# Shaping a minibinder against a DUF1772 protein

A tyrosine stood out on our target, the DUF1772 domain-containing protein from Aeromicrobium sp. PE09-221. It lay on a largely hydrophobic helical surface edged with arginines, the site for a 78-residue minibinder.

Here is the target: MKENKHMKRSRAASVLTTVTITGLTLGDIRGRGSAPREIDAWLENFHRIDPYASIVGNGVHAAGVALVLREARRAYAARDGRATALFATAAGAFGSSLLITATTNEPLNRKFRRLRPLGSAPRFGVAPTEKAHQELDPLQLRTAWESASRARAALHVAASLAALAGTLRRRPQQTR

And here is the starting binder: SFRDLMKKLYHLQIKLLKKLKKDSDDDDDKKEDKLIIKLIKASIFMIKVYIPYEDGDDDYDYYDLDDFLDELDDDDDD

Modelled complex:
């Protein structure tokens, strides 16, 4: 009873975290109220969210991958092959999204940090520069950033669906 | 709408957080439950970063968040 209750809480936390991160990613690609021609408004919102998303948001994402992977390992130990496949799929999709973040979104974030108002304090070791303001095209960078975020959102939806299927699935009880 | 979706996720996380605090009773489970509770608090914080409270959002924010904060303070007084 106590072990079953703990497993239910842990699984619920894994699924809810996955779905929440999916919602946040969808918010990123829906422009958060900014039209494409409103690049200054988009940048202002990016700079507001960036310090929290880069620490707390990525931390929640990484923890979510670990939780879903743990659910896959638990299903494997329980010899539940279908749940193992579903949670492993969720962990793989969620983890692939972290790789896209590290390889694409984070390098673009560093360029956006160089586009903060001149004289702004450095953020994560990146200060704004006149050279960046002269050379970088923020609309082109936003397009690339949002394209990567759409790929991440698709992976997060797949992870959410797989984790929900694994959680809601009931294996027929074997009768003796 | 996206705002409505995130408000639903906020309420679901509040409900899960209350259930975890109510059901936690083992030393090893308490440590893991404390980590999960911190994760849920961080997720709630991120929702509020993305979807700031606005006037006319009475059903979104103030009741469940205040209830959550009151429960958190009671647990930490030990």
């Amino acid at each position: 009873m106590k072990e079953n209750k703990h497993m239910k809480r842990s699984r619920a936390a894994s699924v809810l975290t996955t779905v929440t991160i999916t919602g946040l990613t969808l918010g990123d690609i829906r422009g958060r109220g900014s039209a494409p021609r409103e690049i200054d408004a988009w940048l202002e919102n990016f700079h507001r969210i960036d310090p929290y998303a880069s620490i707390v948001g990525n931390g929640v994402h990484a923890a979510g991958v670990a939780l879903v992977l743990r659910e896959a390992r638990r299903a494997y130990a329980a010899r539940d092959g279908r749940a193992t496949a579903l949670f492993a799929t969720a962990a793989g999709a969620f983890g692939s999204s972290l790789l896209i973040t590290a390889t694409t979104n984070e390098p673009l974030n560093r360029k956006f940090r160089r586009l903060r108002p001149l004289g702004s304090a450095p953020r994560f070791g990146v200060a704004p520069t006149e050279k960046a303001h002269q050379e970088l095209d923020p609309l082109q960078l936003r397009t690339a950033w949002e394209s990567a975020s759409r790929a991440r959102a698709a992976l997060h939806v797949a992870a959410s669906l797989a984790a929900l299927a694994g959680t809601l699935r009931r294996r027929p009880q074997q009768t003796r | 709408s996206f705002r409505d979706l995130m408000k639903k996720l906020y309420h679901l996380q509040i409900k899960l957080l209350k259930k975890l605090k109510k059901d936690s009773d083992d030393d090893d489970d308490k440590k893991e439950d404390k980590l999960i509770i911190k994760l849920i608090k961080a997720s709630i914080f991120m929702i509020k970063v993305y979807i700031p409270y606005e006037d006319g959002d009475d059903d979104y924010d103030y009741y469940d968040l205040d209830d959550f904060l009151d429960e958190l303070d009671d647990d930490d007084d030990d």

All the structures and effects that follow are a model's predictions, plausible but never measured.

At the start, the binder's first helix ran along the target from R9 to R30, and its second reached that tyrosine, Y52. Each variant was built on the running best, and its changes were kept only if it ranked better.

## F2Y, M46E, Y50F and P52F

Together, F2Y, M46E, Y50F and P52F lowered predicted affinity, and the binder could not be placed reliably. Binder M46 had rested against target Y52, A53, V56 and G57. A charge there was plausibly costly, though the other changes may have contributed.

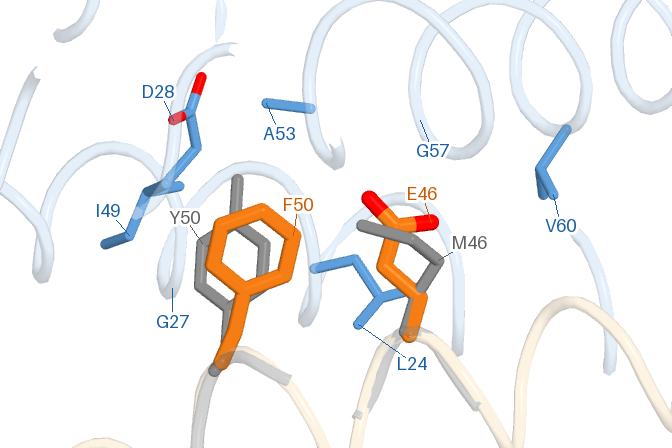
M46E and Y50F near target L24, D28, I49 and A53, with old side chains gray, new ones orange and target residues blue. Only one of the repeated predictions is pictured each time, with dashes for its possible hydrogen bonds; the text goes by what most predictions agree on, which may be fewer bonds.

## F2W, Q13F, E32Y and V49D

The variant with F2W, Q13F, E32Y and V49D ranked worse, its position uncertain. It removed binder E32's salt bridge to target R70 and put an acid where V49 had met target I49 and Y52. Either could have hurt.

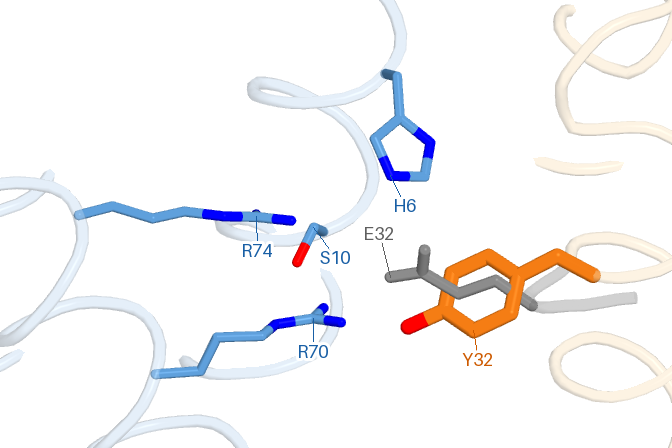
E32Y, laid onto the earlier design's pose, near target H6, R70 and R74.

## K30D

With K30D, predicted affinity increased, giving a new running best. Neither side chain at this second-helix position held a lasting target contact, and binder D33 lost its salt bridge to target R9, so the contacts did not explain the gain. Perhaps added negative charge suited the target's basic surroundings.

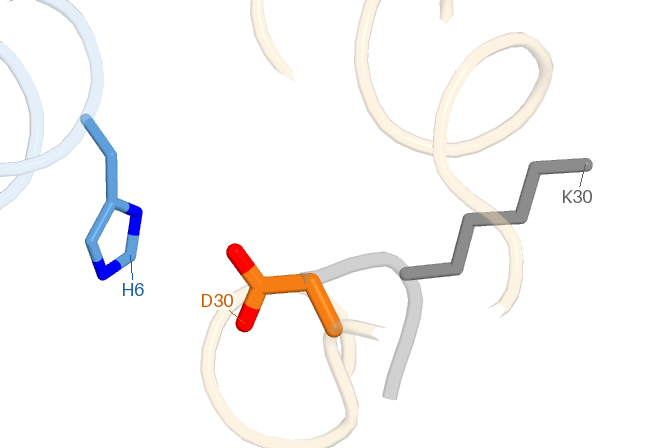
K30D near target H6.

## E32N

E32N was predicted to be harmful. In the running best, this second-helix glutamate formed salt bridges with target R70 and R74, whereas asparagine offered only a hydrogen bond to R70. The lost charge, and possibly the shorter reach, probably mattered.

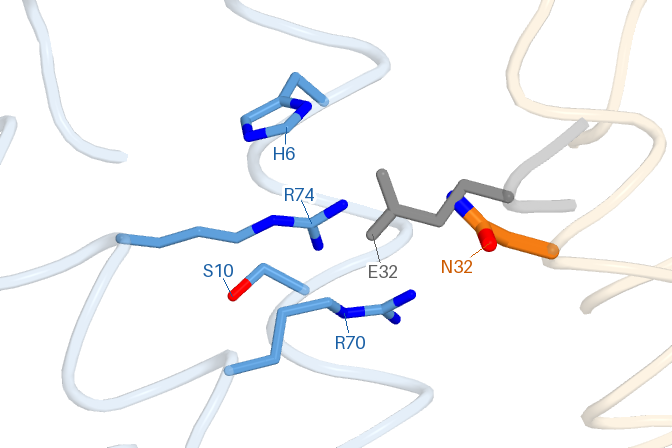
E32N near target R70 and R74.

## E32D and I36L

Pairing E32D with I36L brought a predicted loss. The shorter aspartate kept the salt bridge to target R74 but exchanged the one to R70 for a backbone hydrogen bond. Binder position 36 shifted from target S10 to A13 and L67, reasonable company for leucine, so the shortened acid seemed the likelier cause.

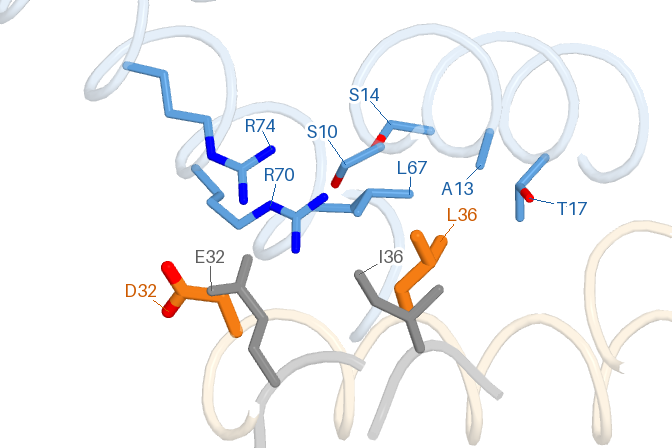
I36L and E32D near target A13, L67, R70 and R74.

## A42W

A42W alone made predicted affinity much lower. This second-helix alanine had only grazed target V56 and V60, and with tryptophan no dependable arrangement emerged. Light contact need not mean spare room: the large ring probably did not fit.

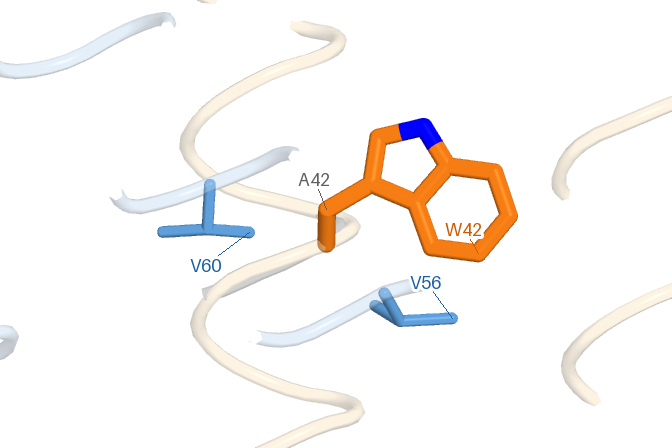
A42W near target V56 and V60.

## M6L and Y63M

Predicted affinity decreased with M6L and Y63M. On the first helix, M6 had covered target G23 and L24, while leucine reached only G23. In a binder loop, Y63 had leaned on target Y52, which methionine scarcely reached. Both changes thinned the packing, so either might have been responsible.

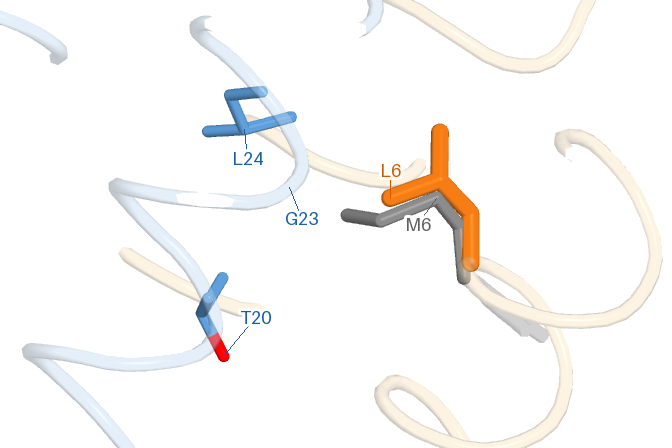
M6L near target T20, G23 and L24.

## D30H, S43V, M46L and Y50E

Combining D30H, S43V, M46L and Y50E produced a large predicted loss and left the binding geometry unresolved. Binder Y50 had lain against target L24 and I49 while hydrogen bonding to D28 and R32. Glutamate would sacrifice the ring and might repel D28, though its effect was not isolated.

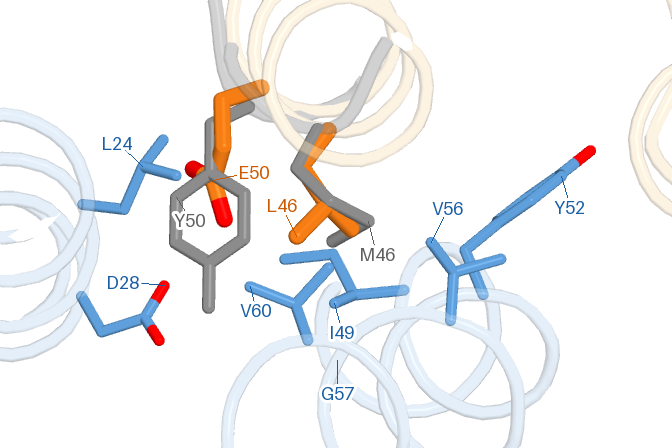
M46L and Y50E near target L24, D28, I49 and Y52.

## L16F and Y53V

L16F with Y53V ranked better, and both were carried forward. On the first helix, leucine had touched target A13, whereas phenylalanine spread across target A12, A13 and L16. Other contacts appeared along that helix, including binder F2 with target R30. Loop position 53 had no stable contact before or after, making the broader ring the likelier, though unproven, contributor.

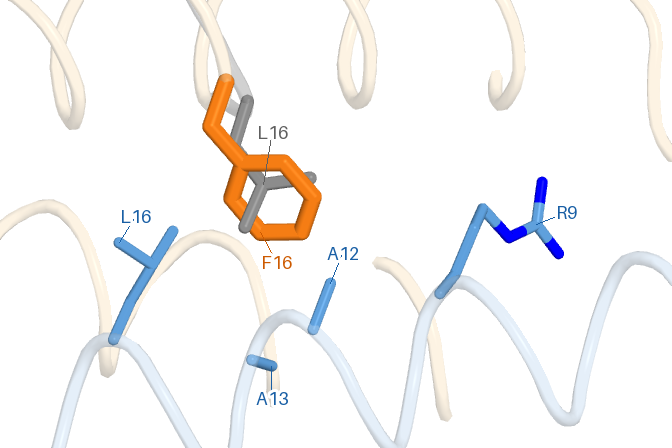
L16F near target A12, A13 and L16.

## F2H, F16D, M46Y and V49D

Predicted affinity decreased sharply with F2H, F16D, M46Y and V49D, and the model could not settle on a complex. Aspartates replaced binder F16 and V49, which had both covered hydrophobic target surface. Stripping water from those charges would be expensive, although the other changes also altered interface residues.

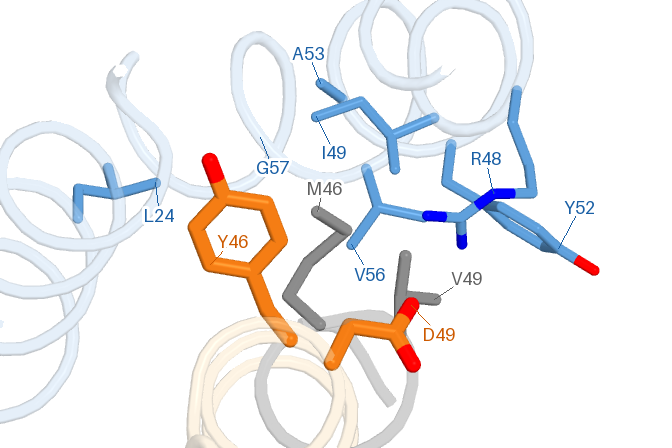
M46Y and V49D near target R48, I49, Y52 and V56.

## F16M and E32D

The F16M and E32D variant ranked far worse. Methionine reached the same target residues as phenylalanine, while aspartate again lost the salt bridge to target R70. Binder D27 also lost its bridge to target R9. Weaker charge pairing and the missing flat ring may both have contributed.

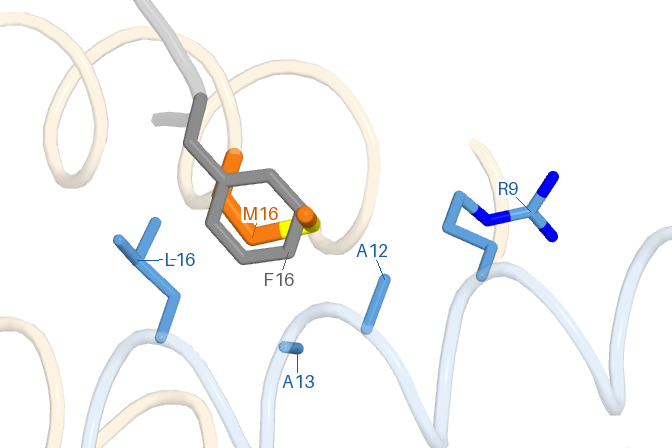
F16M near target R9, A12, A13 and L16.

## Q13W, I36S, I40N and M46I

Q13W, I36S, I40N and M46I were together predicted to be very harmful, with no trustworthy placement. Binder Q13 had hydrogen bonded to target T20, where tryptophan may have been too bulky. Binder I36 and I40 had only brushed the target, but polar replacements might have unsettled the binder's own packing.

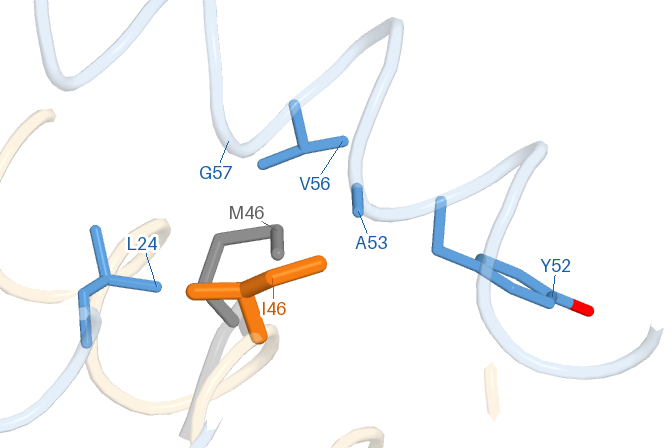
M46I near target Y52, A53, V56 and G57.

## D23Q, F45D, M46L and Y50M

A large predicted loss followed D23Q, F45D, M46L and Y50M, and the binder's position was again unclear. Binder F45 had sat against target Y52 and V56. Losing that ring along with Y50's hydrogen bonds probably undermined the end of the second helix.

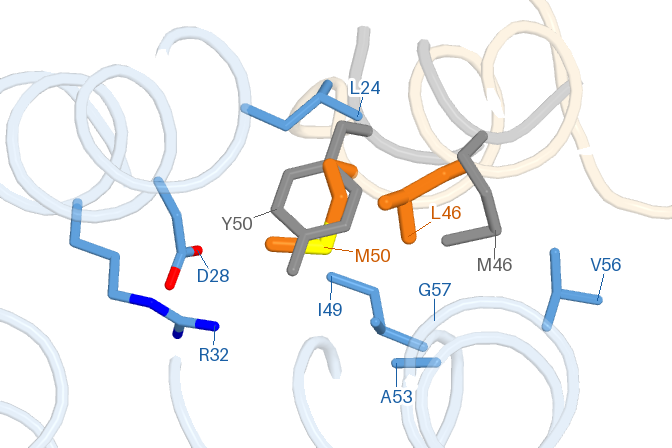
Y50M and M46L near target D28, R32, I49 and V56.

## F2D and Y50R

With F2D and Y50R, predicted affinity was far lower. Salt bridges did form, from binder D2 to target R30 and from binder R50 to target D28. But F2's packing across target G23, L26 and G27 vanished, and R50 sat near the target's positive R32. The new charge pairs apparently could not repay those costs.

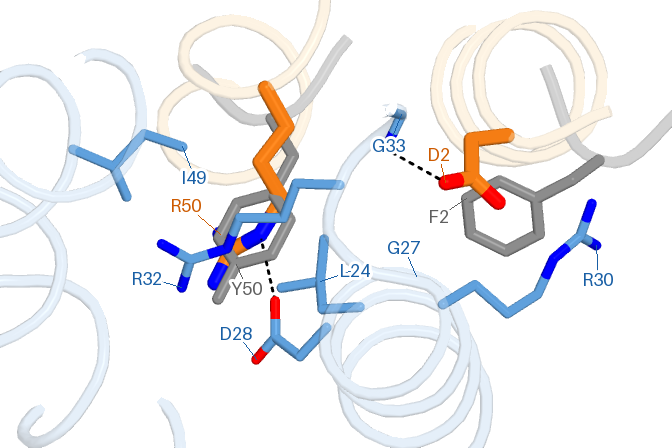
Y50R and F2D near target D28, R30 and R32.

## V49Y and F68Y

V49Y plus F68Y ranked much worse. Binder position 49 kept its backbone hydrogen bond to target R48 and its contact with Y52, but lost I49. On the third helix, position 68 let go of target V56. The larger, more polar tyrosines may have fitted this hydrophobic patch poorly.

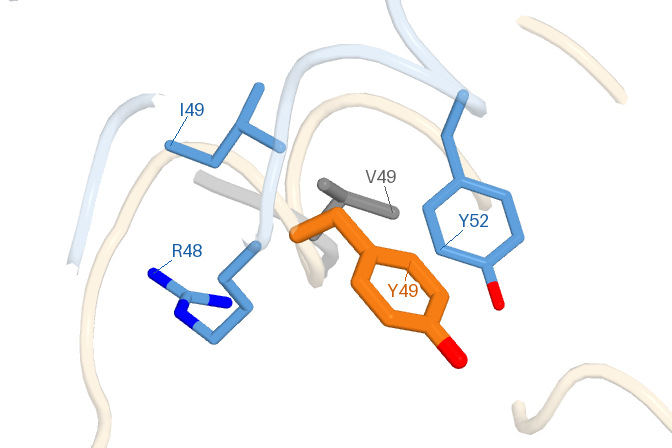
V49Y near target R48, I49 and Y52.

## F2Y, Q13N, I36L and F68I

F2Y, Q13N, I36L and F68I yielded a predicted gain and were kept. Binder Y2 preserved the ring's packing and added hydrogen bonds to the backbone of target G23 and G27, which glycine leaves accessible. N13 retained the hydrogen bond to target T20, and L36 engaged target A13 and L67, while I68 lost target V56. Y2 and L36 were plausible contributors, but neither was tested alone, and each had appeared in a variant that ranked worse.

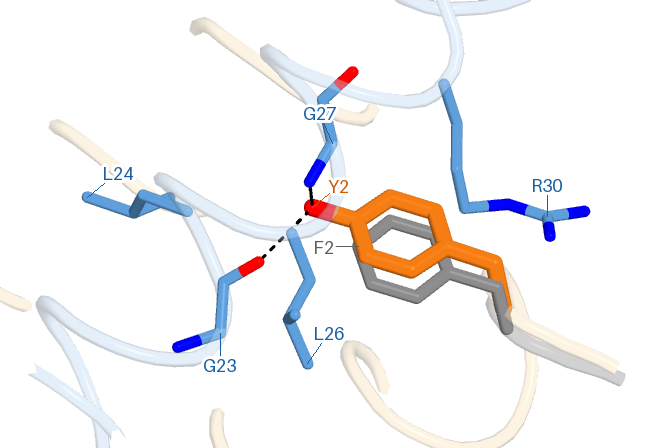
F2Y near target G23, L26, G27 and R30.

## What this target wants

That last variant was the overall best and ranked far better than the start, carrying F2Y, Q13N, L16F, K30D, I36L, Y53V and F68I.

Here is its sequence: SYRDLMKKLYHLNIKFLKKLKKDSDDDDDDKEDKLLIKLIKASIFMIKVYIPVEDGDDDYDYYDLDDILDELDDDDDD

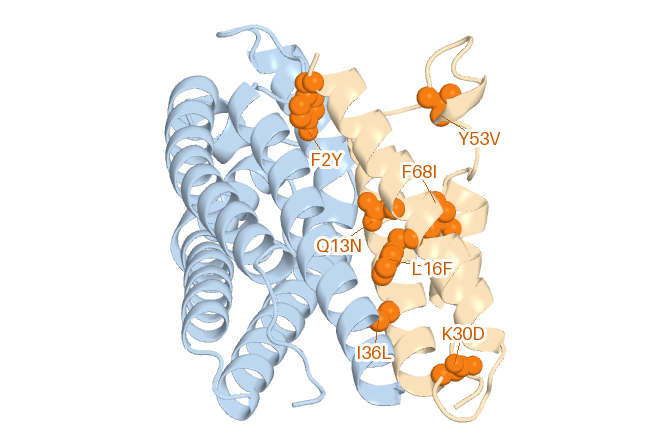
The final complex, with the target pale blue, the binder pale orange and side chains that differ from the start as orange spheres.

On the binder's first helix, the predictions favored aromatic rings over the target's small residues: Y2 against G23 and G27, and F16 against A12 and A13. Between them, they favored methionine at 6 and an amide at 13 to hydrogen bond with target T20.

On the second helix, they favored aspartate over lysine at 30, a glutamate at 32 long enough to pair with target R70, and a small residue at 42. Hydrophobic L36, L39, F45, M46, I47 and V49 carried the modelled packing, and Y50 added hydrogen bonds to target D28 and R32.

The predictions argued against bulk at 42, a shorter or neutral residue at 32, and charges in place of hydrophobic or aromatic contacts. Most of that evidence came from combined changes, so the predicted preferences were clearest at 30, 32 and 42, where single changes were tested.